Scientist: The target is a DUF2158 domain-containing protein from Burkholderiales, possibly just one domain of it: MVKSAHIKGKVTYREGDGAHITIPLGPCEVEETAQDVTISWVDGETHGSTAIPIGDFKRYVSSRAIELVTTEPA

The starting antibody Fv, numbered sequentially along each chain, is: VH: QVQLQESGPGLVKPSETLSVTCTVSGGSIIGGLNVWGWIRQPPGKGLEWIGSIDPRGKPTYNPSLKSRVTISVDTSKNQFSLKLSSVTAADTAVYYCARAPLDLSGRGIGPPNHFFDHWGQGTLVTVSS VL: DIQMTQSPSTLSASVGDSVTITCRASQSISDLLAWYQQKPGKAPKLLIYKASTLQSGVPSRFSGSGSGTEFTLTISSLQPDDFATYYCQQTISTLWTFGQGTKLEIK

Folding the sequences together gives this model.
């Protein structure tokens, strides 16, 4: 299930053995699987998407670097 | 179950400002990666994109209309609005609001792909003396 | 701006026929193309995005193909509900443009 979220702090990822890359602050969407969380974002004319380990995702949520958007039921 | 509903004046006099508001239910305009757009259709003619608000709140406008168009968001009412100034009879059309989510397929970096998956029912605005 | 041109402008066909509508872009748009169906007095309805991916709830008799500058929408075994106007739209640029439409009429 895809959820809306915001990047509020420093969130990074690596592509292979390369340097860490920072996901831009602002809105994103996250999709959780058993092993990974896929994070998608748009920054101007650029769409980015990456998967991070679920443990890293949980740490980012706990530290409020990622904040999930909650929607109250109607 | 996002739903969009346009509301507008029906009739606008030439040279005045056309104003239409889209009320969104079943989802929030802020938060997430949706684009919120205005598209119009003159009677018997095709679709013309007017402008949109991106996920960060930045507007983009059709260059042919850019000098006359403003799109704004009222987050407290979950609405976004279109204003088109200095109207003429050529601006008579059905005005649609629509949502375009981000295509989440694929990985890496590339151009965003948004497509209008939910539309309001449209509201006719006639420009006449 | 990226111009989208549809052909034919009008197409007559019978229930049970298969038809193909084409859409041409003035420059490459990769596979970033959407197709919409519109019936009189109604809003457009998304059929296909990314050239060939069917939107949820769209019957499998609709299919799309193409990349670059040439795209097709094929409707197999036409049903009465399929007589409508069809629009393509490039989705590669935030300056979105639509084709002029193709009206599919009952013969």
């Amino acid at each position: 299930m895809v959820k809306s979220a915001h990047i509020k702090g420093k969130v990074t990822y690596r592509e292979g053995d390369g340097a860490h890359i920072t996901i831009p602050l602002g809105p994103c969407e996250v999709e959780e699987t058993a092993q990974d969380v896929t994070i998608s974002w748009v920054d101007g004319e650029t769409h980015g998407s990456t998967a991070i380990p679920i443990g890293d995702f949980k740490r980012y949520v706990s530290s409020r670097a990622i904040e999930l958007v909650t929607t109250e039921p109607a | 179950q996002v739903q969009l509903q346009e509301s507008g004046p029906g009739l606008v006099k030439p040279s005045e400002t056309l104003s239409v508001t889209c009320t969104v239910s079943g989802g929030s305009i802020i938060g997430g990666l949706n684009v919120w757009g205005w598209i119009r259709q003159p009677p018997g003619k095709g679709l013309e994109w007017i402008g949109s608000i991106d996920p960060r709140g930045k507007p983009t406008y059709n260059p042919s209309l850019k000098s006359r168009v403003t799109i704004s968001v009222d987050t407290s009412k979950n609405q976004f609005s279109l204003k088109l100034s200095s109207v003429t009879a050529a601006d008579t059309a059905v005005y649609y609001c629509a949502r375009a989510p981000l295509d989440l397929s694929g990985r890496g970096i590339g151009p965003p792909n948004h497509f209008f998956d939910h539309w309001g029912q449209g509201t006719l605005v006639t420009v006449s003396s | 701006d990226i111009q989208m041109t549809q052909s034919p402008s009008t197409l007559s066909a019978s229930v049970g026929d298969s038809v193909t509508i084409t859409c041409r872009a003035s420059q490459s748009i990769s596979d970033l193309l959407a197709w919409y169906q519109q019936k009189p007095g109604k809003a457009p309805k998304l059929l296909i995005y990314k050239a060939s991916t069917l939107q949820s709830g769209v019957p499998s008799r609709f299919s799309g193909s193409g990349s670059g500058t040439e795209f097709t929408l094929t409707i197999s075994s036409l049903q009465p509900d399929d007589f409508a106007t069809y629009y393509c739209q490039q989705t590669i640029s935030t300056l979105w443009t639509f084709g002029q439409g193709t009206k599919l009429e009952i013969k």

Colleague: All structures and effects on binding here come from a computer model, not from measurement.

Scientist: What does heavy R56H in CDR-H2 do?

Colleague: Heavy Arg56 hydrogen-bonds to the backbone of target Leu25 and Val42 and rests against Pro27. The substitution is predicted to be advantageous and becomes the baseline. Histidine keeps the Val42 bond and Pro27 contact but gives up Leu25. A compact ring may suit this spot better than a long, flexible cation.

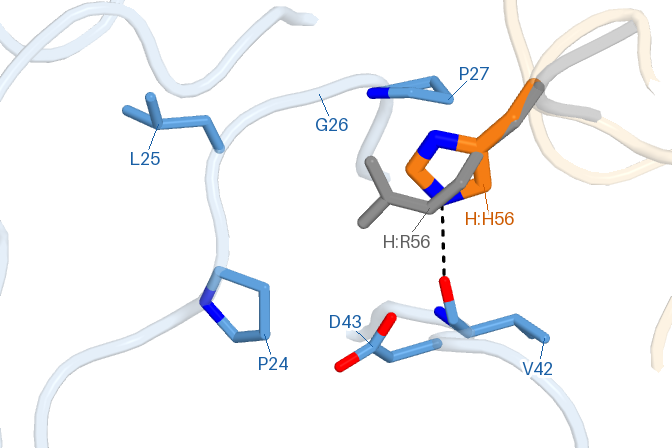
Heavy R56H near target Leu25, Pro27 and Val42, with the old side chain gray, the new one orange and target residues blue. These views use one predicted model apiece and draw its polar contacts as dashes; the text goes by what most predictions agree on, which may be fewer bonds.

Scientist: And heavy I109R+G110H+H114Y in CDR-H3?

Colleague: Heavy Ile109 only grazes target Tyr13, Trp41 and Thr46 through Gly48. Heavy Gly110 pairs backbone to backbone with target His47, and heavy His114 brushes target Val42. This design is a predicted gain, and all three substitutions carry forward.

Arginine hydrogen-bonds to target Tyr13, forms a salt bridge with Glu15 and lies against Thr46. Histidine keeps the backbone pairing and adds packing on target His47, while tyrosine stays peripheral. Heavy Pro55 also settles against target Val42. The new polar contacts plausibly help, but the credit belongs to the set.

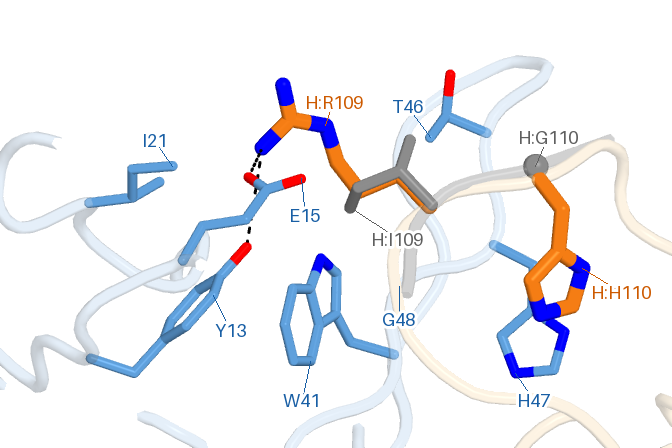
Heavy I109R and G110H with target Tyr13, Glu15, Thr46 and His47.

Scientist: What about heavy P55H in CDR-H2?

Colleague: The proline now rests on target Val42. With histidine, the design is far less likely to bind, by the model. The new ring contacts target Pro27 and Val42, but heavy His56 loses Pro27, and heavy Leu33 loses both its backbone bond to target Glu29 and its contact with Ser40. The bulkier residue seems to displace its neighbors.

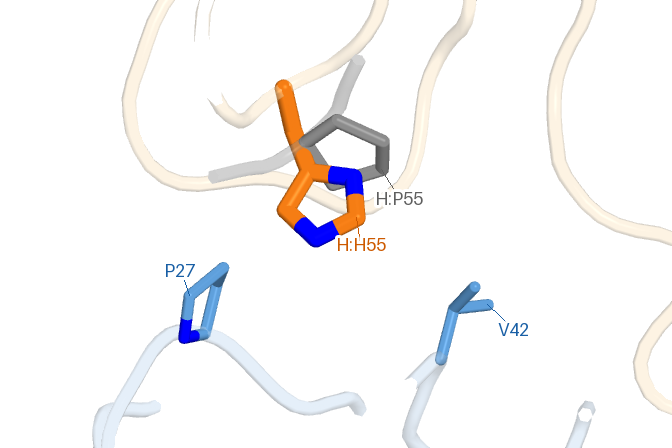
Heavy P55H beside target Pro27 and Val42.

Scientist: How does heavy G106S+H110G+Y114H fare?

Colleague: In CDR-H3, the Gly106 backbone bonds to target Ser49, while the other substitutions undo earlier ones, removing the ring on target His47 and the tyrosine near Val42. The result is a predicted loss.

Serine drops the Ser49 bond, and glycine at heavy 110 keeps only the backbone pairing. Heavy Pro55 and Leu104 also lose their packing on target Val42 and Glu29, respectively. Retaining heavy Arg109 is not enough to hold the predicted gain, though no single substitution can be blamed.

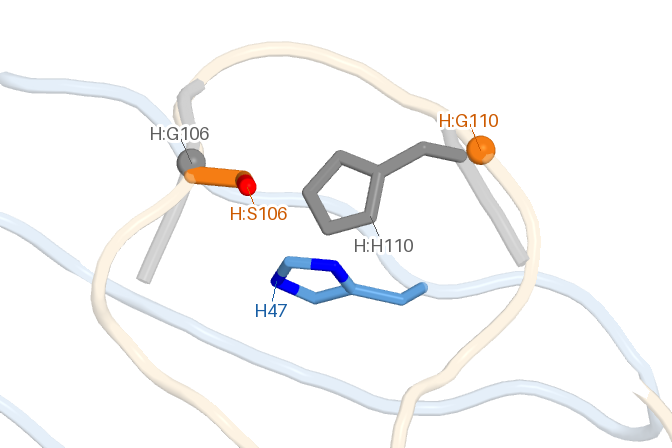
Heavy H110G and G106S near target His47.

Scientist: Does heavy D103Q change anything?

Colleague: This CDR-H3 aspartate hardly reaches target His47, yet replacing it is predicted to be damaging. Glutamine is just as marginal, but other contacts disappear: heavy Leu104 with target Glu29, heavy Gly106 with target Ser49, and the packing of heavy His110 on target His47. The aspartate may help shape the loop.

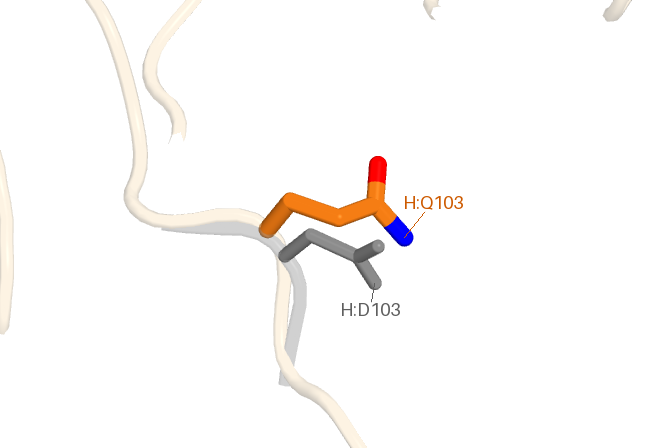
Heavy D103Q, with no target residue close enough to draw.

Scientist: And the opposite charge, heavy D103K?

Colleague: Starting from the same lightly touching aspartate, the model finds this design less likely to bind. Lysine only skims target His47, and the same neighboring contacts vanish, although the heavy Gly32 backbone gains a bond to target Ser4. The shared pattern suggests that losing aspartate matters more than which residue replaces it.

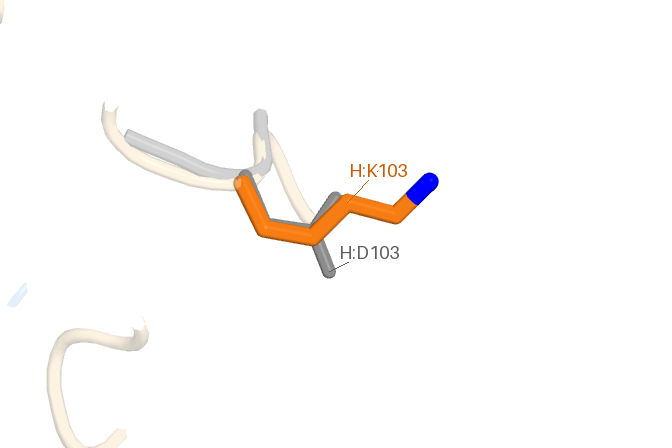
Heavy D103K, with no target residue near enough to appear.

Scientist: What happens with heavy R109P?

Colleague: The arginine engages target Tyr13, Glu15 and Thr46. Proline brings a predicted loss. It makes only faint contact with target Thr46 and His47. Heavy Gly106 and Gly108 lose their bonds to target Ser49, and heavy Pro55 leaves target Val42. This supports a role for arginine, although proline's backbone restriction may do harm of its own.

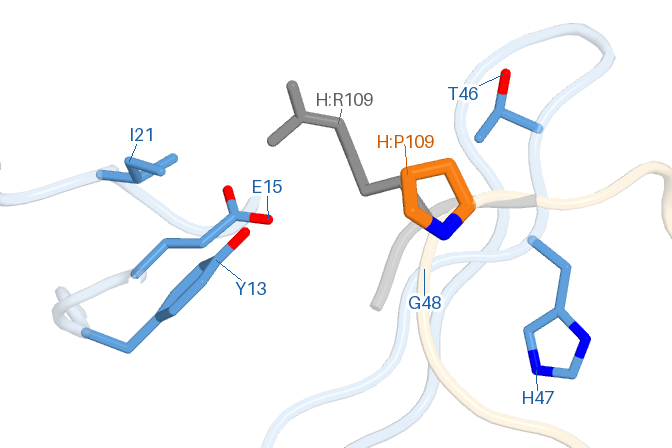
Heavy R109P with target Tyr13, Glu15, Thr46 and His47.

Scientist: What about heavy P112V, further along CDR-H3?

Colleague: Heavy Pro112 nestles against target Val42, Glu45, Thr46 and His47. Valine is predicted to be advantageous, so it joins the baseline. It preserves that packing and adds a backbone-to-backbone hydrogen bond with target Glu45, which light Thr94 now also packs against. Unlike proline, valine has a backbone NH to donate, which probably explains the new bond.

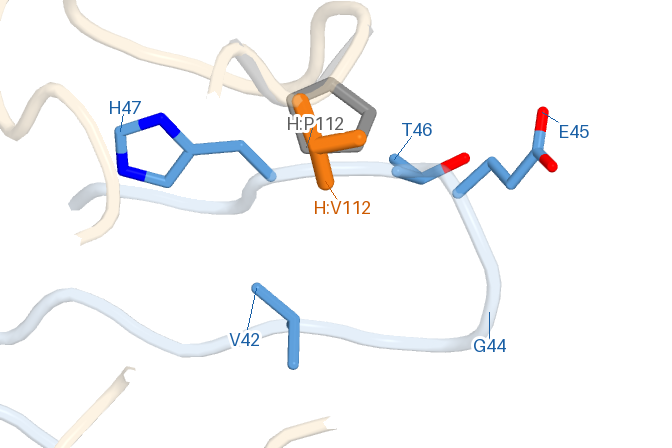
Heavy P112V among target Val42, Glu45, Thr46 and His47.

Scientist: How about heavy L104I?

Colleague: This CDR-H3 leucine lies against target Val2 and Glu29. By the model, its isomer makes binding less likely. Isoleucine keeps Val2 but trades Glu29 for target Ser40. Both side chains are hydrophobic and equal in size, so branching closer to the backbone presumably fits less well.

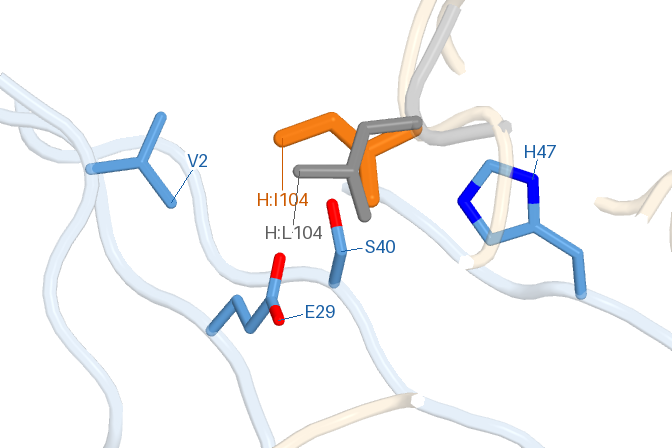
Heavy L104I near target Val2, Glu29 and Ser40.

Scientist: What comes of heavy L102F+S105Q+R107K?

Colleague: All lie in CDR-H3. Leu102 sits on target Val42 and His47, Ser105 grazes target His47, and Arg107 grazes target Ser49. Together the substitutions give a large predicted loss.

Phenylalanine extends its packing to target Ser40, glutamine packs and makes a backbone bond at target His47, and lysine stays marginal. Heavy Gly31 and Leu33 gain contacts with target Ser4 and Val42, respectively. However, heavy Leu33 loses its bond to target Glu29, heavy Asp103 loses the backbone bond it now makes to target His47, and heavy Leu104 leaves target Val2. The larger ring may crowd the site, but its effect is not isolated.

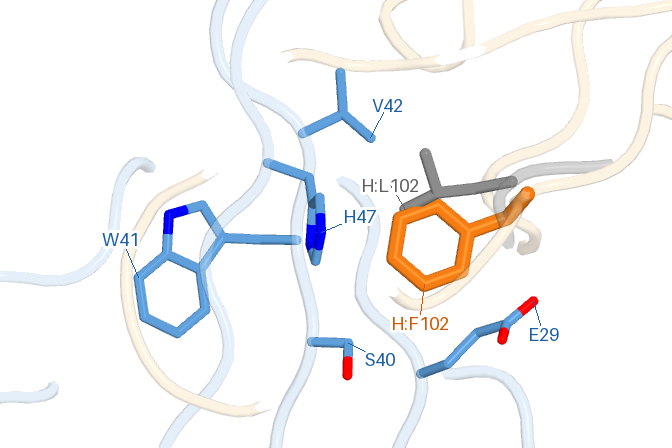
Heavy L102F with target Ser40, Val42 and His47.

Scientist: And heavy L102H alone?

Colleague: It replaces the same leucine on target Val42 and His47, and is predicted to be strongly damaging. Histidine keeps both contacts and even hydrogen-bonds to His47, while heavy Gly31 bonds to target Ser4. But heavy Asp103 and Gly106 lose their backbone bonds, and heavy His110 loses its packing. Both designs with a ring here disturb neighboring contacts, suggesting that leucine's aliphatic shape fits best.

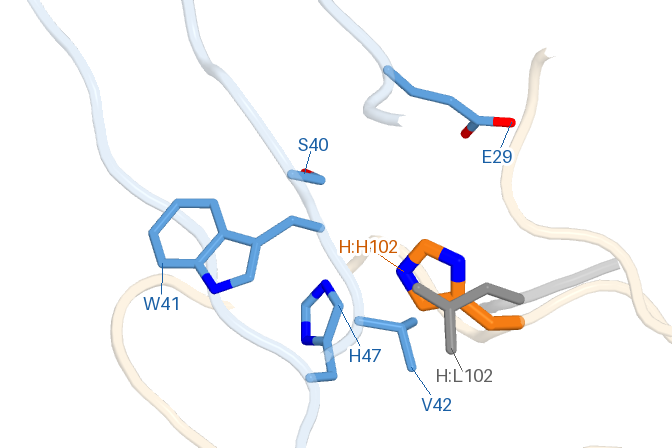
Heavy L102H with target Ser40, Val42 and His47.

Scientist: What does heavy D103N do on this baseline?

Colleague: Here the aspartate's backbone bonds to target His47. Asparagine produces a large predicted loss. That bond goes, heavy Leu104 leaves target Val2 and Glu29, and heavy Gly106 releases target Ser49. Asparagine nearly matches aspartate in shape, so together with glutamine and lysine it points to the negative charge as a support for the loop.

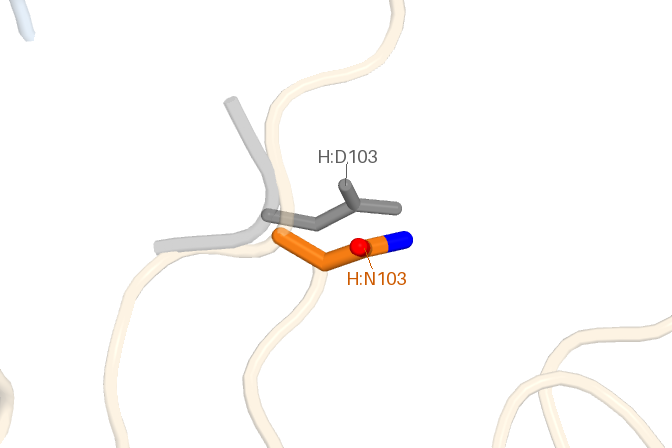
Heavy D103N, with no target residue within drawing range.

Scientist: And heavy G108K?

Colleague: This CDR-H3 glycine pairs its backbone with that of target Ser49. Lysine leaves the design less likely to bind, by the model. The pairing breaks, and although heavy Arg109 gains a backbone bond to target His47, heavy Asp103 and Gly106 lose theirs and heavy His110 loses its packing. The loop may need glycine's flexibility or small size to follow the target strand.

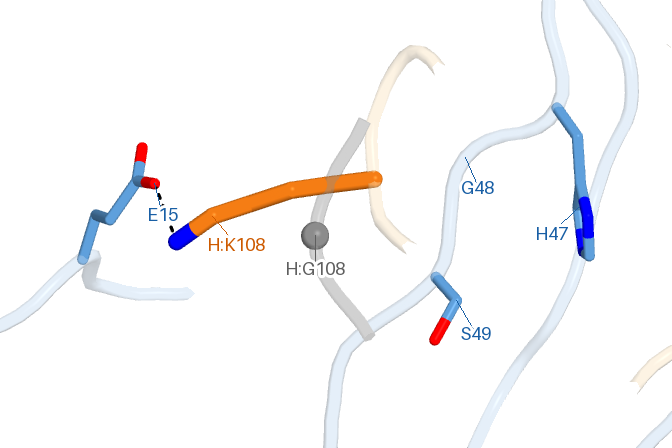
Heavy G108K near target Glu15, His47, Gly48 and Ser49.

Scientist: What about heavy L33R+R107I?

Colleague: Heavy Leu33, in CDR-H1, contacts target Pro27, Cys28, Glu29, Ser40 and Trp41, and its backbone bonds to Glu29. Heavy Arg107 just brushes target Ser49. The pair is predicted to be severely damaging. The model cannot place the antibody with confidence, so there are no new contacts to interpret. Burying a charge in leucine's place is a plausible cause, though both positions change.

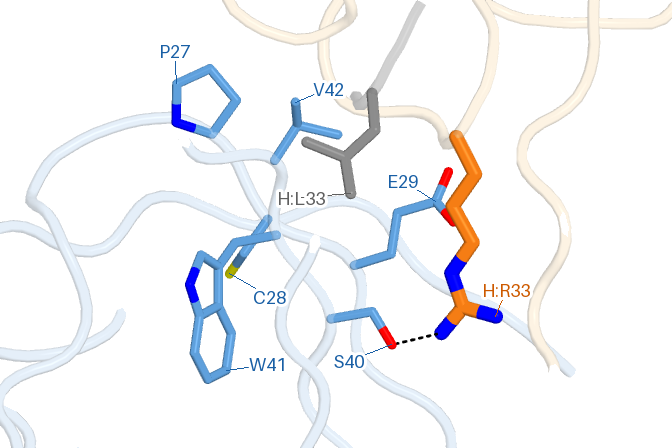
Heavy L33R with target Pro27, Cys28, Glu29, Ser40 and Trp41.

Scientist: And heavy L33V by itself?

Colleague: It shortens the leucine that spans those same target strands. Again the predicted loss is large, with no reliable bound arrangement. Since valine is also hydrophobic, the site seems to require leucine's particular reach and shape, which arginine would not reproduce either.

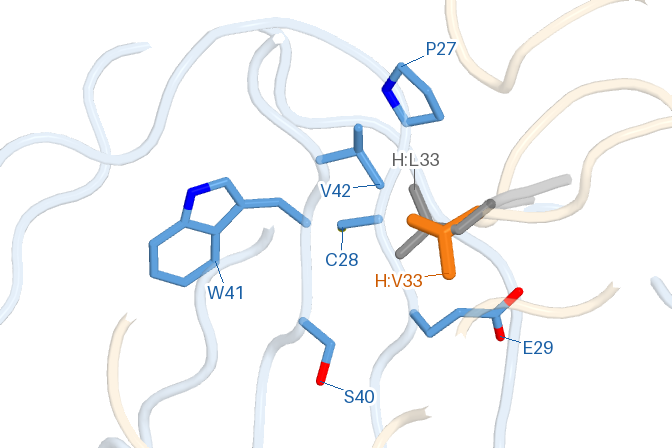
Heavy L33V with target Pro27, Cys28, Glu29, Ser40 and Trp41.

Scientist: How does heavy G26Y in CDR-H1 do?

Colleague: The glycine only skims target Pro73 and Ala74, at the chain's end. Tyrosine is predicted to be tolerated, with essentially no change, and the baseline keeps glycine. The ring merely grazes Ala74, so it probably finds little surface to bury.

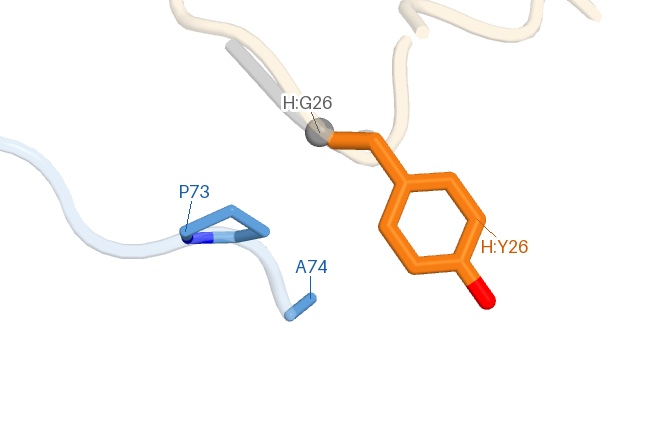
Heavy G26Y near target Pro73 and Ala74.

Scientist: What about heavy G31V+P111T?

Colleague: Heavy Gly31, in CDR-H1, lightly touches target His6, and heavy Pro111, in CDR-H3, is similarly loose against target Glu45 and His47. The design is a predicted gain, and both substitutions are kept. Valine packs against target Val69, and the heavy Ile30 backbone gains a bond to target His6, while threonine stays peripheral. The added hydrophobic contact is a reasonable explanation, but threonine could contribute through loop shape.

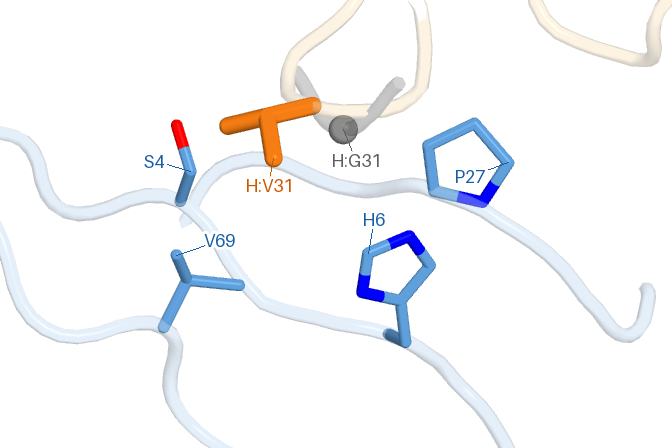
Heavy G31V near target Ser4, His6, Pro27 and Val69.

Scientist: Which design is best overall?

Colleague: That one, carrying heavy G31V+R56H+I109R+G110H+P111T+P112V+H114Y and an unchanged light chain. Its modelled interface is confident, and it is far more likely to bind than the start, by the model: VH: QVQLQESGPGLVKPSETLSVTCTVSGGSIIVGLNVWGWIRQPPGKGLEWIGSIDPHGKPTYNPSLKSRVTISVDTSKNQFSLKLSSVTAADTAVYYCARAPLDLSGRGRHTVNYFFDHWGQGTLVTVSS VL: DIQMTQSPSTLSASVGDSVTITCRASQSISDLLAWYQQKPGKAPKLLIYKASTLQSGVPSRFSGSGSGTEFTLTISSLQPDDFATYYCQQTISTLWTFGQGTKLEIK

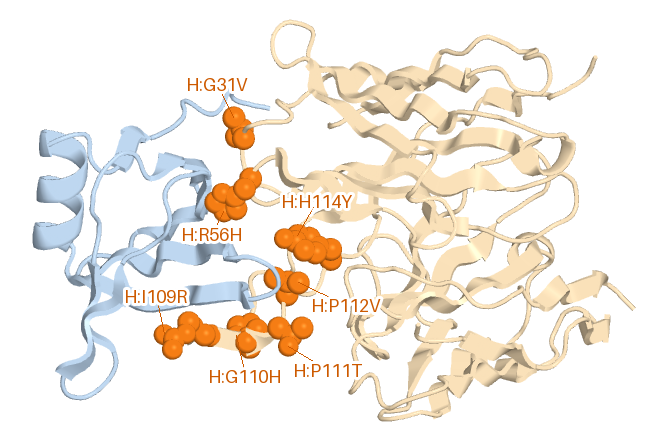
The whole final complex, with the target pale blue, the antibody pale orange and side chains that differ from the start as orange spheres.

Scientist: So what does this target want from a binder?

Colleague: The predictions favor well-fitted aliphatic side chains: heavy Leu33 across the target's Pro27 to Glu29 and Ser40 to Trp41 strands, heavy Leu102 on target Val42 and His47, and heavy Leu104 on target Val2 and Glu29. They also favor CDR-H3 backbone pairing with target Ser49, His47 and Glu45, through heavy Gly108, His110 and Val112 respectively, apparently supported by the negative charge of heavy Asp103.

Around that core, the favored design places heavy Arg109 by target Tyr13 and Glu15, compact heavy His56 by target Val42, hydrophobic heavy Val31 on target Val69, and light Thr94 bonding to target Glu45.

The predictions argue against reshaping those leucines, replacing heavy Asp103, putting proline at heavy 109, or adding bulk at heavy 55 or 108. A new contact rarely appears to pay when it costs the established ones around it.